A phenylalanine sits at the heart of this site, an aromatic face with lysines and an arginine on one side and a glycine-rich loop on the other. It belongs to an N-acetyltransferase domain-containing protein from Bacteroidota; in this enzyme family, such a loop typically helps hold acetyl-coenzyme A. The binder is a 91-residue helical minibinder. Every structure here, and every gain, loss or tie, is a computational estimate, not a measurement.

Target sequence: MEIKHFNGDKKGQFEAFSDEEKAGLMTYKWYDDHCITIDHTEVYSSFEGKGVGKKLIVEGVAYARKNDLKIRPTCPFAKKYLERTSDYDDVLY

Starting binder: GNYPEDEMSMEDVMQIYAQVGDDDDIDFVLDVMADYAEAEVARATGSDDVSDDEVEEVLEEVVRRLEARYGADLSELREALLERLRERRAQ

The predicted pose of the binder on its target:
Amino acid sequence: MEIKHFNGDKKGQFEAFSDEEKAGLMTYKWYDDHCITIDHTEVYSSFEGKGVGKKLIVEGVAYARKNDLKIRPTCPFAKKYLERTSDYDDVLY
Amino acid sequence: GNYPEDEMSMEDVMQIYAQVGDDDDIDFVLDVMADYAEAEVARATGSDDVSDDEVEEVLEEVVRRLEARYGADLSELREALLERLRERRAQ
């Protein structure tokens, strides 16, 4: 599964692809210069139950770590996933 | 903050289930469903001292709704969920 990342001035997104077919989407908005708010995750129906949401959030965490960012997770999946363990405390806002 | 009383809807739980699907992810999904069911019983009864039987009833409803939505037999999920609940509540 391949993740493509677009980052703009006010918002960005990660898109998941399986054999060039779009499988899911995670969007964020810039909260400030060092913090993104992850506000939406979506997995298309034919790809449900296959870990697409996890792959998206893991990629977002990697982006945040590489760029010294913090994440404000506001969508239910991102919030539950990032807050369930201490493994992500380095990136939680 | 990770607050136990954060209120997810049934739709939130079903959407979280849709986003994961391997063994490592299944433990996460089971915990989300258990958290939801415990919070729902606490809210409905007005007490943080929630009954195992009432929590299990909510979990059965979660599974039934997933089965209806996806047209799937989720007996293995049901069994894993009840086992996970017993482990969580025995600690």

The phenylalanine is F77 of the target. In the starting model, binder residues I16, Q19, V20 and F28 all touch it, while acidic binder residues face the target's K54 and K80. Each variant below is compared with the best design so far, which at first is the starting binder.

The first variant is Q15→M/Q19→V, both on the binder's helix 1. In simulations of the complex with the target, it is predicted to bind about as favorably as the best design so far, which stays unchanged. Q19 hydrogen-bonds to the target's T41 and lies against T41, V43 and F77. V19 gives up that side-chain bond but keeps the three contacts, and M15 newly reaches P76 and F77. Perhaps the added greasy contact offsets the lost polar one.

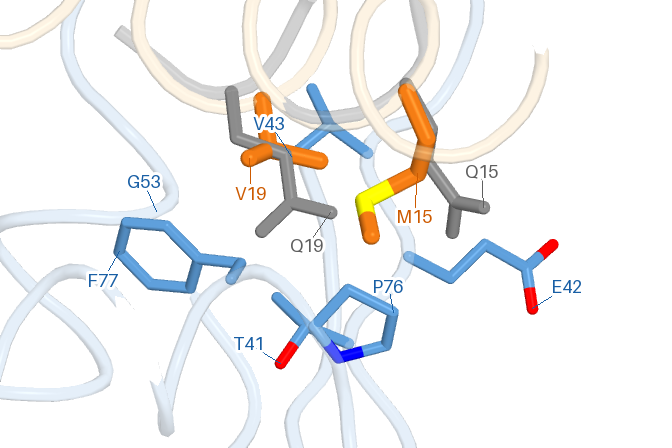
Q19→V and Q15→M near target residues T41, E42, V43, G53, P76 and F77, with the old side chains gray, the new ones orange and the target's residues blue. Each close-up shows one of several predicted models, with close polar atoms joined by dashes; the text goes by what most predictions agree on, which may be fewer bonds.

Next comes I16→Y/G21→Q. The way I see it, this is a large predicted loss for binding, and it is not kept. I16, on helix 1, lies against the target's P76, F77 and K80; G21, in the loop after it, comes only loosely near G49, K50 and G51. The model settles on no reliable placement for the variant, so new contacts can't be read. One inference is that both larger side chains are hard to fit, but the two aren't separated.

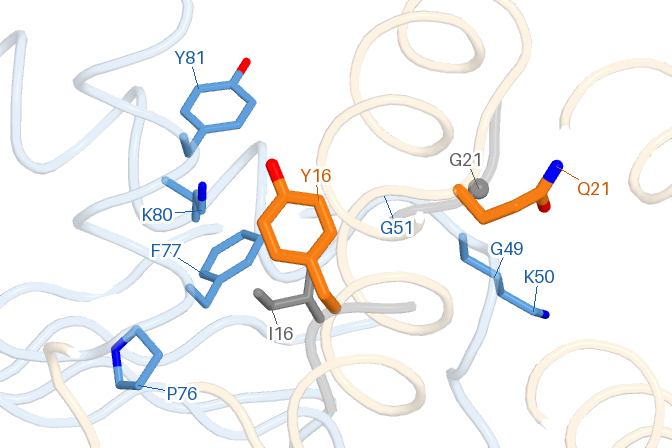
I16→Y and G21→Q beside target residues G49, K50, G51, P76, F77, K80 and Y81.

What is modeled now is I16→A/F28→I, and it appears to impair predicted binding to the target, so the starting binder remains the reference. A16 keeps only F77 of its three former neighbors. On helix 2, I28 still touches all four of F28's: F77, K80, Y81 and R84. The binder's Q19 also loses its backbone bond to G53, though E5 gains a salt bridge with R72. Lost side-chain bulk at 16 is a plausible cause, while the lost aromatic ring at 28 may matter too.

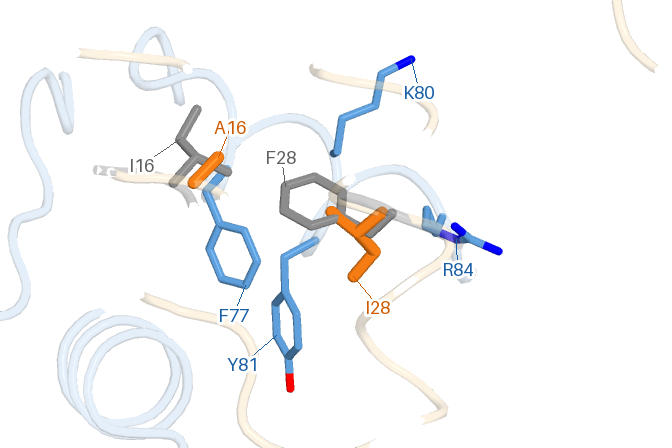
F28→I and I16→A near target residues F77, K80, Y81 and R84, with the old binder laid onto the new pose.

The next variant is A18→G/Y70→N. In simulations of the complex with the target, it is predicted to bind more favorably than the best design so far, and both replacements are carried forward. G18 keeps its backbone bond to the target's G49 but no longer rests on E48. On helix 3, N70 loses Y70's hydrogen bond to E48 and most of its contact. Elsewhere, D31 now meets R84. The direct contacts at the two changed positions shrink, so they don't explain the gain.

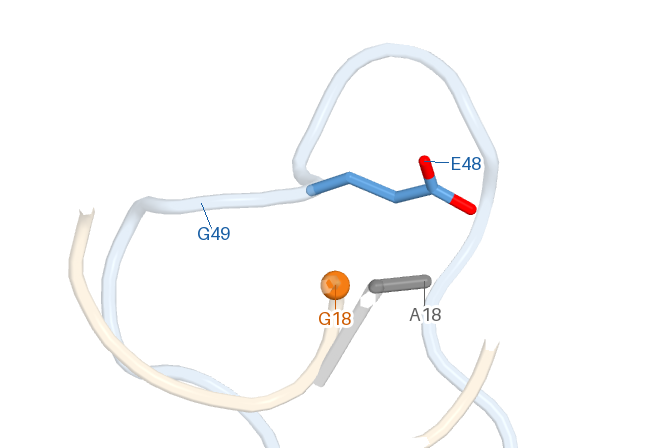
A18→G beside target residues E48 and G49.

Building on that design, the next variant is G21→L/D35→T. The way I see it, this is a large predicted loss for binding, and neither replacement stays. D35, on helix 2, forms a salt bridge with the target's K80, which uncharged threonine can't form. G21 sits loosely by the glycine loop, where leucine adds bulk. The variant has no dependable pose, so the lost charge is only a likely contributor.

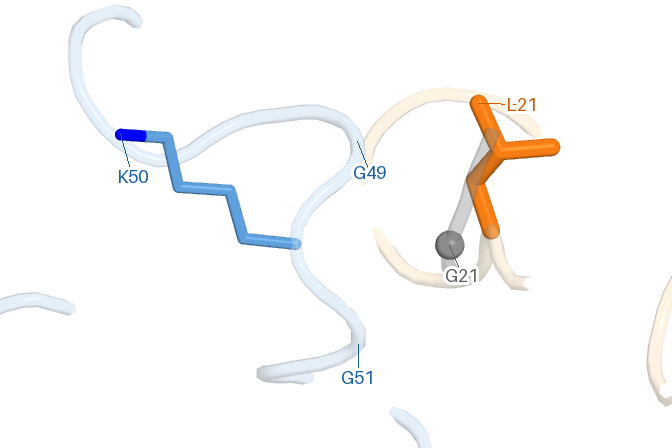
G21→L near target residues G49, K50 and G51.

What is modeled next is D12→Y/D22→R, and it appears to impair predicted binding severely; the reference is unchanged. D12, on helix 1, rests against the target's P76, and D22, in the following loop, only grazes G49. Again the predicted placement is too uncertain to interpret. Both replacements remove a negative charge from a binder facing several basic residues, which may hurt, but their effects can't be told apart.

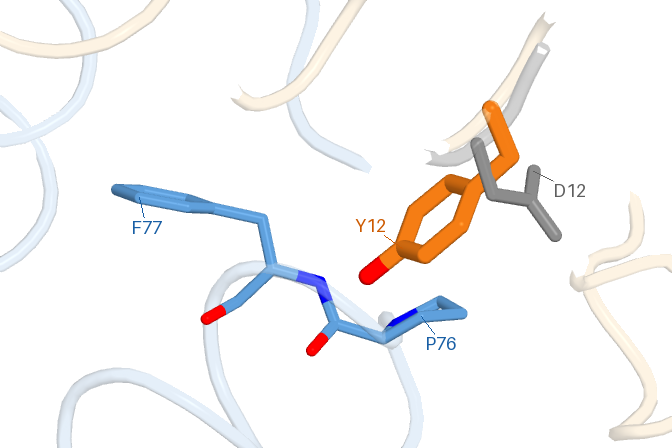
D12→Y near target residues P76 and F77.

Now Q19→L/L77→Y. In simulations of the complex with the target, this variant is predicted to bind more favorably than the best design so far, and it becomes the new reference. L19 loses the side-chain bond to T41 but touches T41, E42, V43, G53 and F77, with backbone bonds to V52 and G53. Position 77, on the binder's helix 4, has no steady target contact before or after. The broader greasy contact of L19 is a reasonable explanation, though Y77 isn't tested alone.

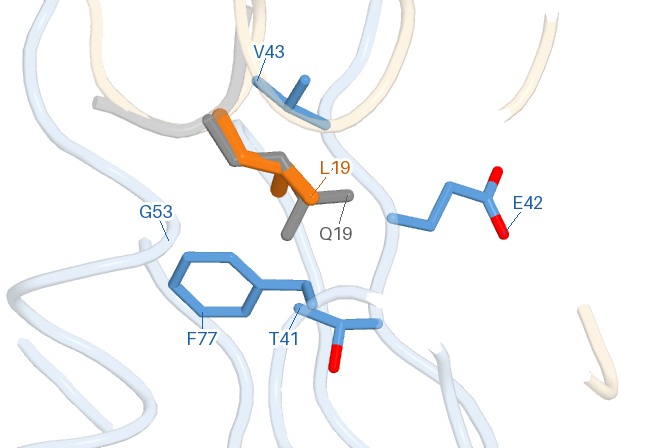
Q19→L among target residues T41, E42, V43, G53 and F77.

The following variant is L19→G/F28→Y. The way I see it, this is a large predicted loss for binding, and it is set aside. Y28 keeps F28's four neighbors and adds a hydrogen bond to the backbone of the target's F77. G19 retains only backbone bonds, to G53 and K54, and loses every side-chain contact. That loss is the likelier cause, since the contacts at 28 look intact.

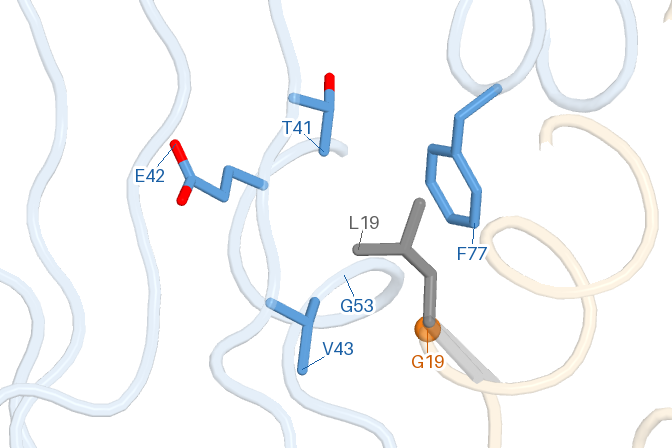
L19→G near target residues T41, E42, V43, G53 and F77.

What is modeled here is Y3→L/M8→L, two replacements in the binder's leading loop, and it appears to leave predicted binding about unaffected, so the reference stands. Y3 touches the target's P76 and K79, while L3 has no steady contact. L8 rests on K80 just as M8 does. The similar result may mean that Y3's contacts contribute little and that either greasy residue serves at 8.

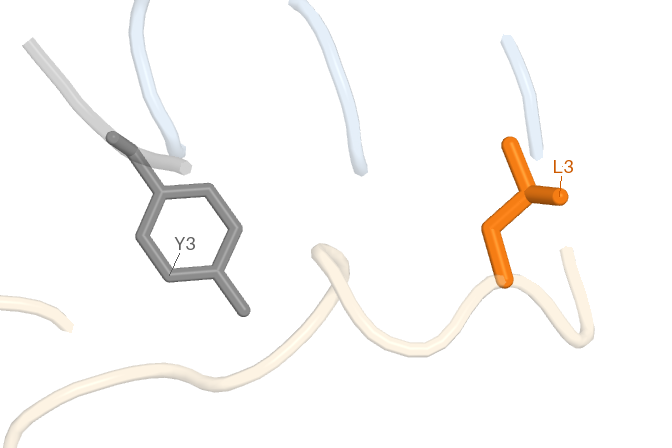
Y3→L, with the old binder laid onto the new pose and no target residue close enough to be drawn.

Next is D12→N/L19→F. In simulations of the complex with the target, it is predicted to bind far less favorably than the best design so far, which is retained. N12 barely reaches P76. F19 keeps T41, E42, V43 and F77 as well as both backbone bonds, but loses contact with G53. The larger ring may suit this spot poorly, or the lost charge at 12 may matter; the pair doesn't say which.

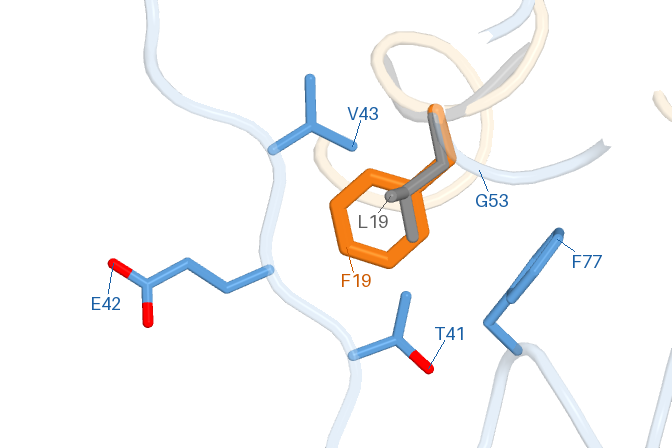
L19→F among target residues T41, E42, V43, G53 and F77.

The next variant is D22→E/D25→E. The way I see it, this is close to a non-event for predicted binding, and it isn't carried forward. E25, on helix 2, preserves D25's salt bridge with the target's K54, rests against that lysine and adds a hydrogen bond to Y81. E22 loses D22's faint contact with G49. Keeping the negative charge at 25 probably matters more than the side chain's exact length.

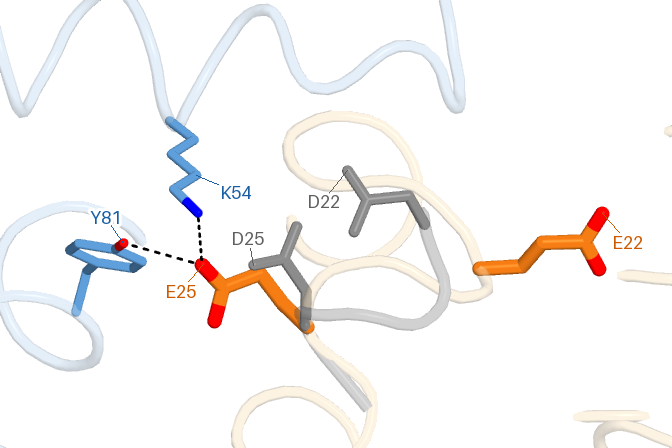
D25→E and D22→E near target residues K54 and Y81.

What is modeled now is M8→D/V20→Q, and it appears to impair predicted binding severely, leaving the reference in place. M8 rests on K80, and V20, in the loop after helix 1, makes a backbone bond to the target's G51. No trustworthy pose emerges. Both replacements put polar groups where greasy ones sat, a plausible but unseparated cause.

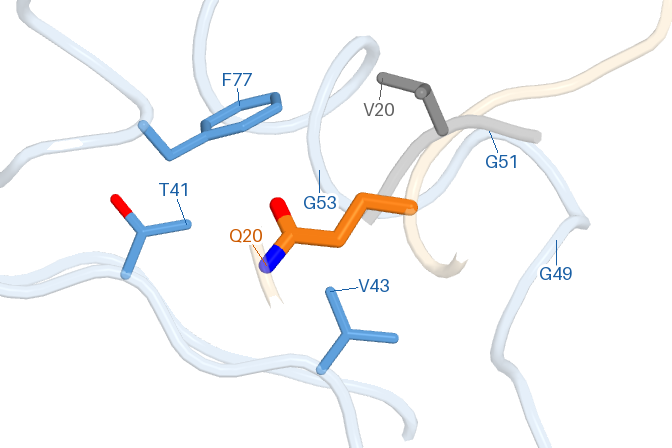
V20→Q near target residues T41, V43, G49, G51, G53 and F77.

Then comes Y3→W/L19→I. In simulations of the complex with the target, it is predicted to bind far less favorably than the best design so far, and is dropped. I19 keeps T41, V43 and F77 but loses E42, G53 and both backbone bonds. G18's bond to G49 and D25's salt bridge with K54 vanish too, and W3 has no steady contact. Leucine's shape seems to suit position 19 better than isoleucine's, which branches closer to the backbone.

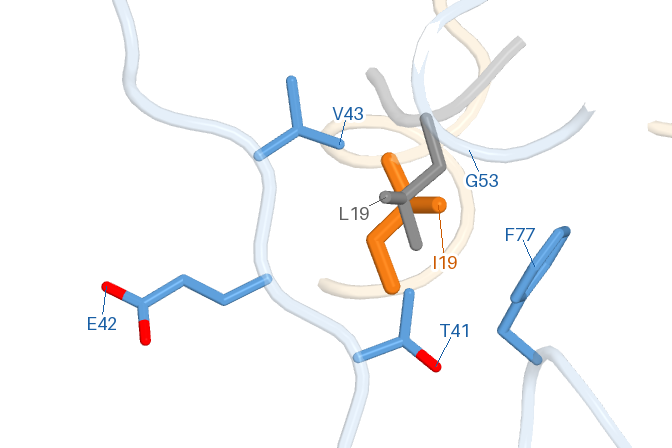
L19→I among target residues T41, E42, V43, G53 and F77.

The next variant is L19→P/D31→N. The way I see it, this is a large predicted loss for binding, and it is rejected. L19 has its greasy contacts and two backbone bonds to lose; D31, on helix 2, has a salt bridge with the target's R84. The model offers no firm pose. Proline lacks the backbone hydrogen that other residues can donate, and asparagine lacks aspartate's charge, so either could contribute.

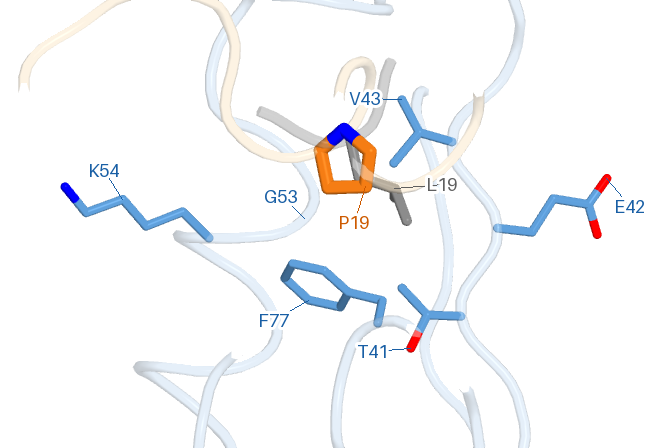
L19→P near target residues T41, E42, V43, G53, K54 and F77.

What is modeled next is M8→L/G21→N, and it appears to enhance predicted binding to the target; both replacements are kept. L8 still rests on K80. N21's side chain forms a hydrogen bond to the backbone of G49, where G21 had only a faint contact. That new bond is the likelier source of the gain, since M8→L brings no new neighbor, but N21 isn't tested alone.

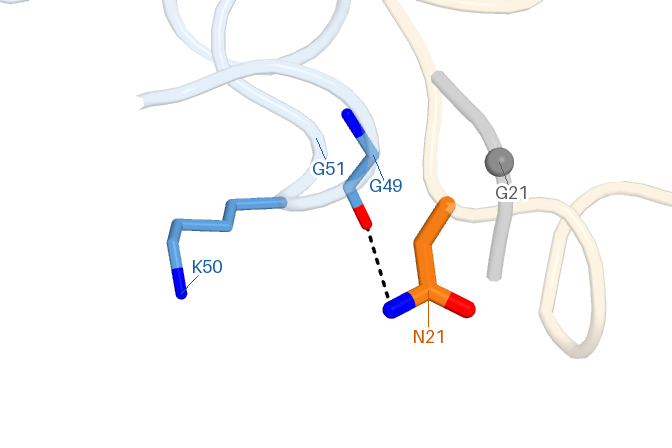
G21→N beside target residues G49, K50 and G51.

Against this new reference, the next variant is L19→A/D25→G. In simulations of the complex with the target, it is predicted to bind far less favorably than the best design so far. A19 touches only F77 and keeps one backbone bond, to G53. G25 has no steady contact, although neighboring D24 takes up a salt bridge with K54. Since that charge pairing is partly replaced, the shortened side chain at 19 is a likely contributor. The reference holds.

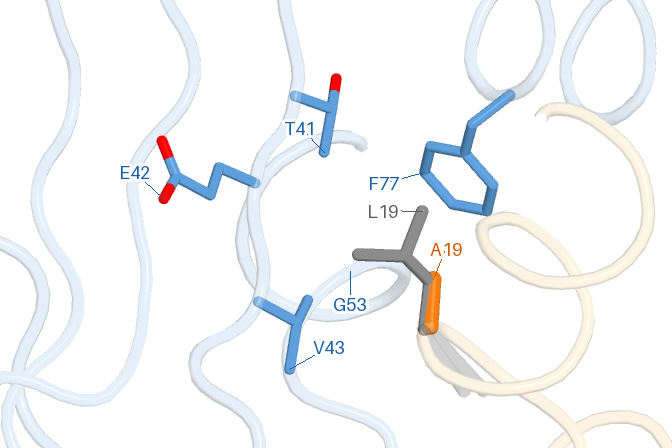
L19→A among target residues T41, E42, V43, G53 and F77.

The last variant is L8→D/F28→P. The way I see it, this is a large predicted loss for binding, and it is not adopted. L8 rests on K80, and F28 on F77, K80, Y81 and R84. No reliable pose is found. Proline tends to disrupt helices and lacks the aromatic ring, a likely problem at 28, while D8 swaps a greasy side chain for a charged one.

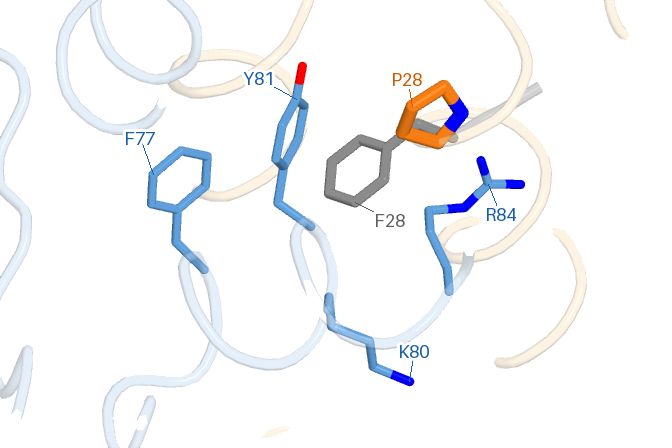
F28→P near target residues F77, K80, Y81 and R84.

The overall best is therefore the design carrying A18→G, Y70→N, Q19→L, L77→Y, M8→L and G21→N, predicted to bind far better than the starting binder.

Final binder: GNYPEDELSMEDVMQIYGLVNDDDDIDFVLDVMADYAEAEVARATGSDDVSDDEVEEVLEEVVRRLEARNGADLSEYREALLERLRERRAQ

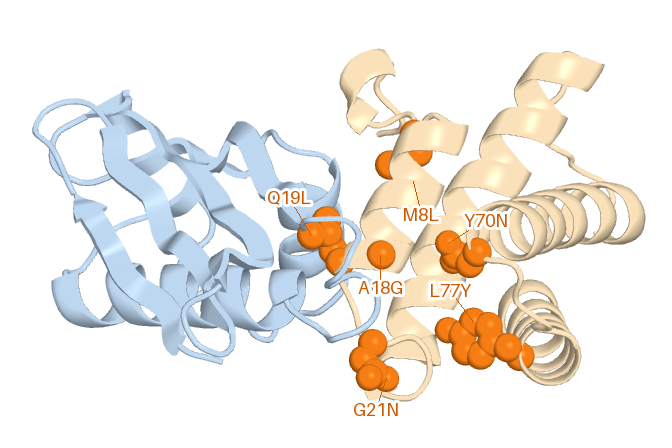
The whole final complex, with the target pale blue, the binder pale orange and the side chains that differ from the start shown as orange spheres.

This target seems to want a greasy core ringed by negative charge. For the core, the predictions favor leucine at 19, against T41, E42, V43, G53 and F77. Valine merely matches the original glutamine there, and glycine, alanine, isoleucine, phenylalanine and proline all appear in much weaker variants, though always with a second replacement. They also favor keeping I16 against P76 and F77, and F28 over F77, K80, Y81 and R84. Tyrosine at 28 keeps those contacts, but its own effect is unresolved. At 8, methionine and leucine both look acceptable on K80, while aspartate appears only in poor variants.

Around that core, the predictions favor acidic side chains facing basic ones: D25 with K54, D31 with R84 and D35 with K80. Glutamate seems tolerated at 25. Near the glycine loop, they favor glycine at 18 and a small polar asparagine at 21, whereas glutamine and leucine at 21 occur only in failing pairs. What to avoid, then, is trimming or reshaping the side chain at 19, removing the acids that face lysine and arginine, and putting proline into the contacting helices. Because the replacements come in pairs, these remain well-supported leanings, not isolated effects.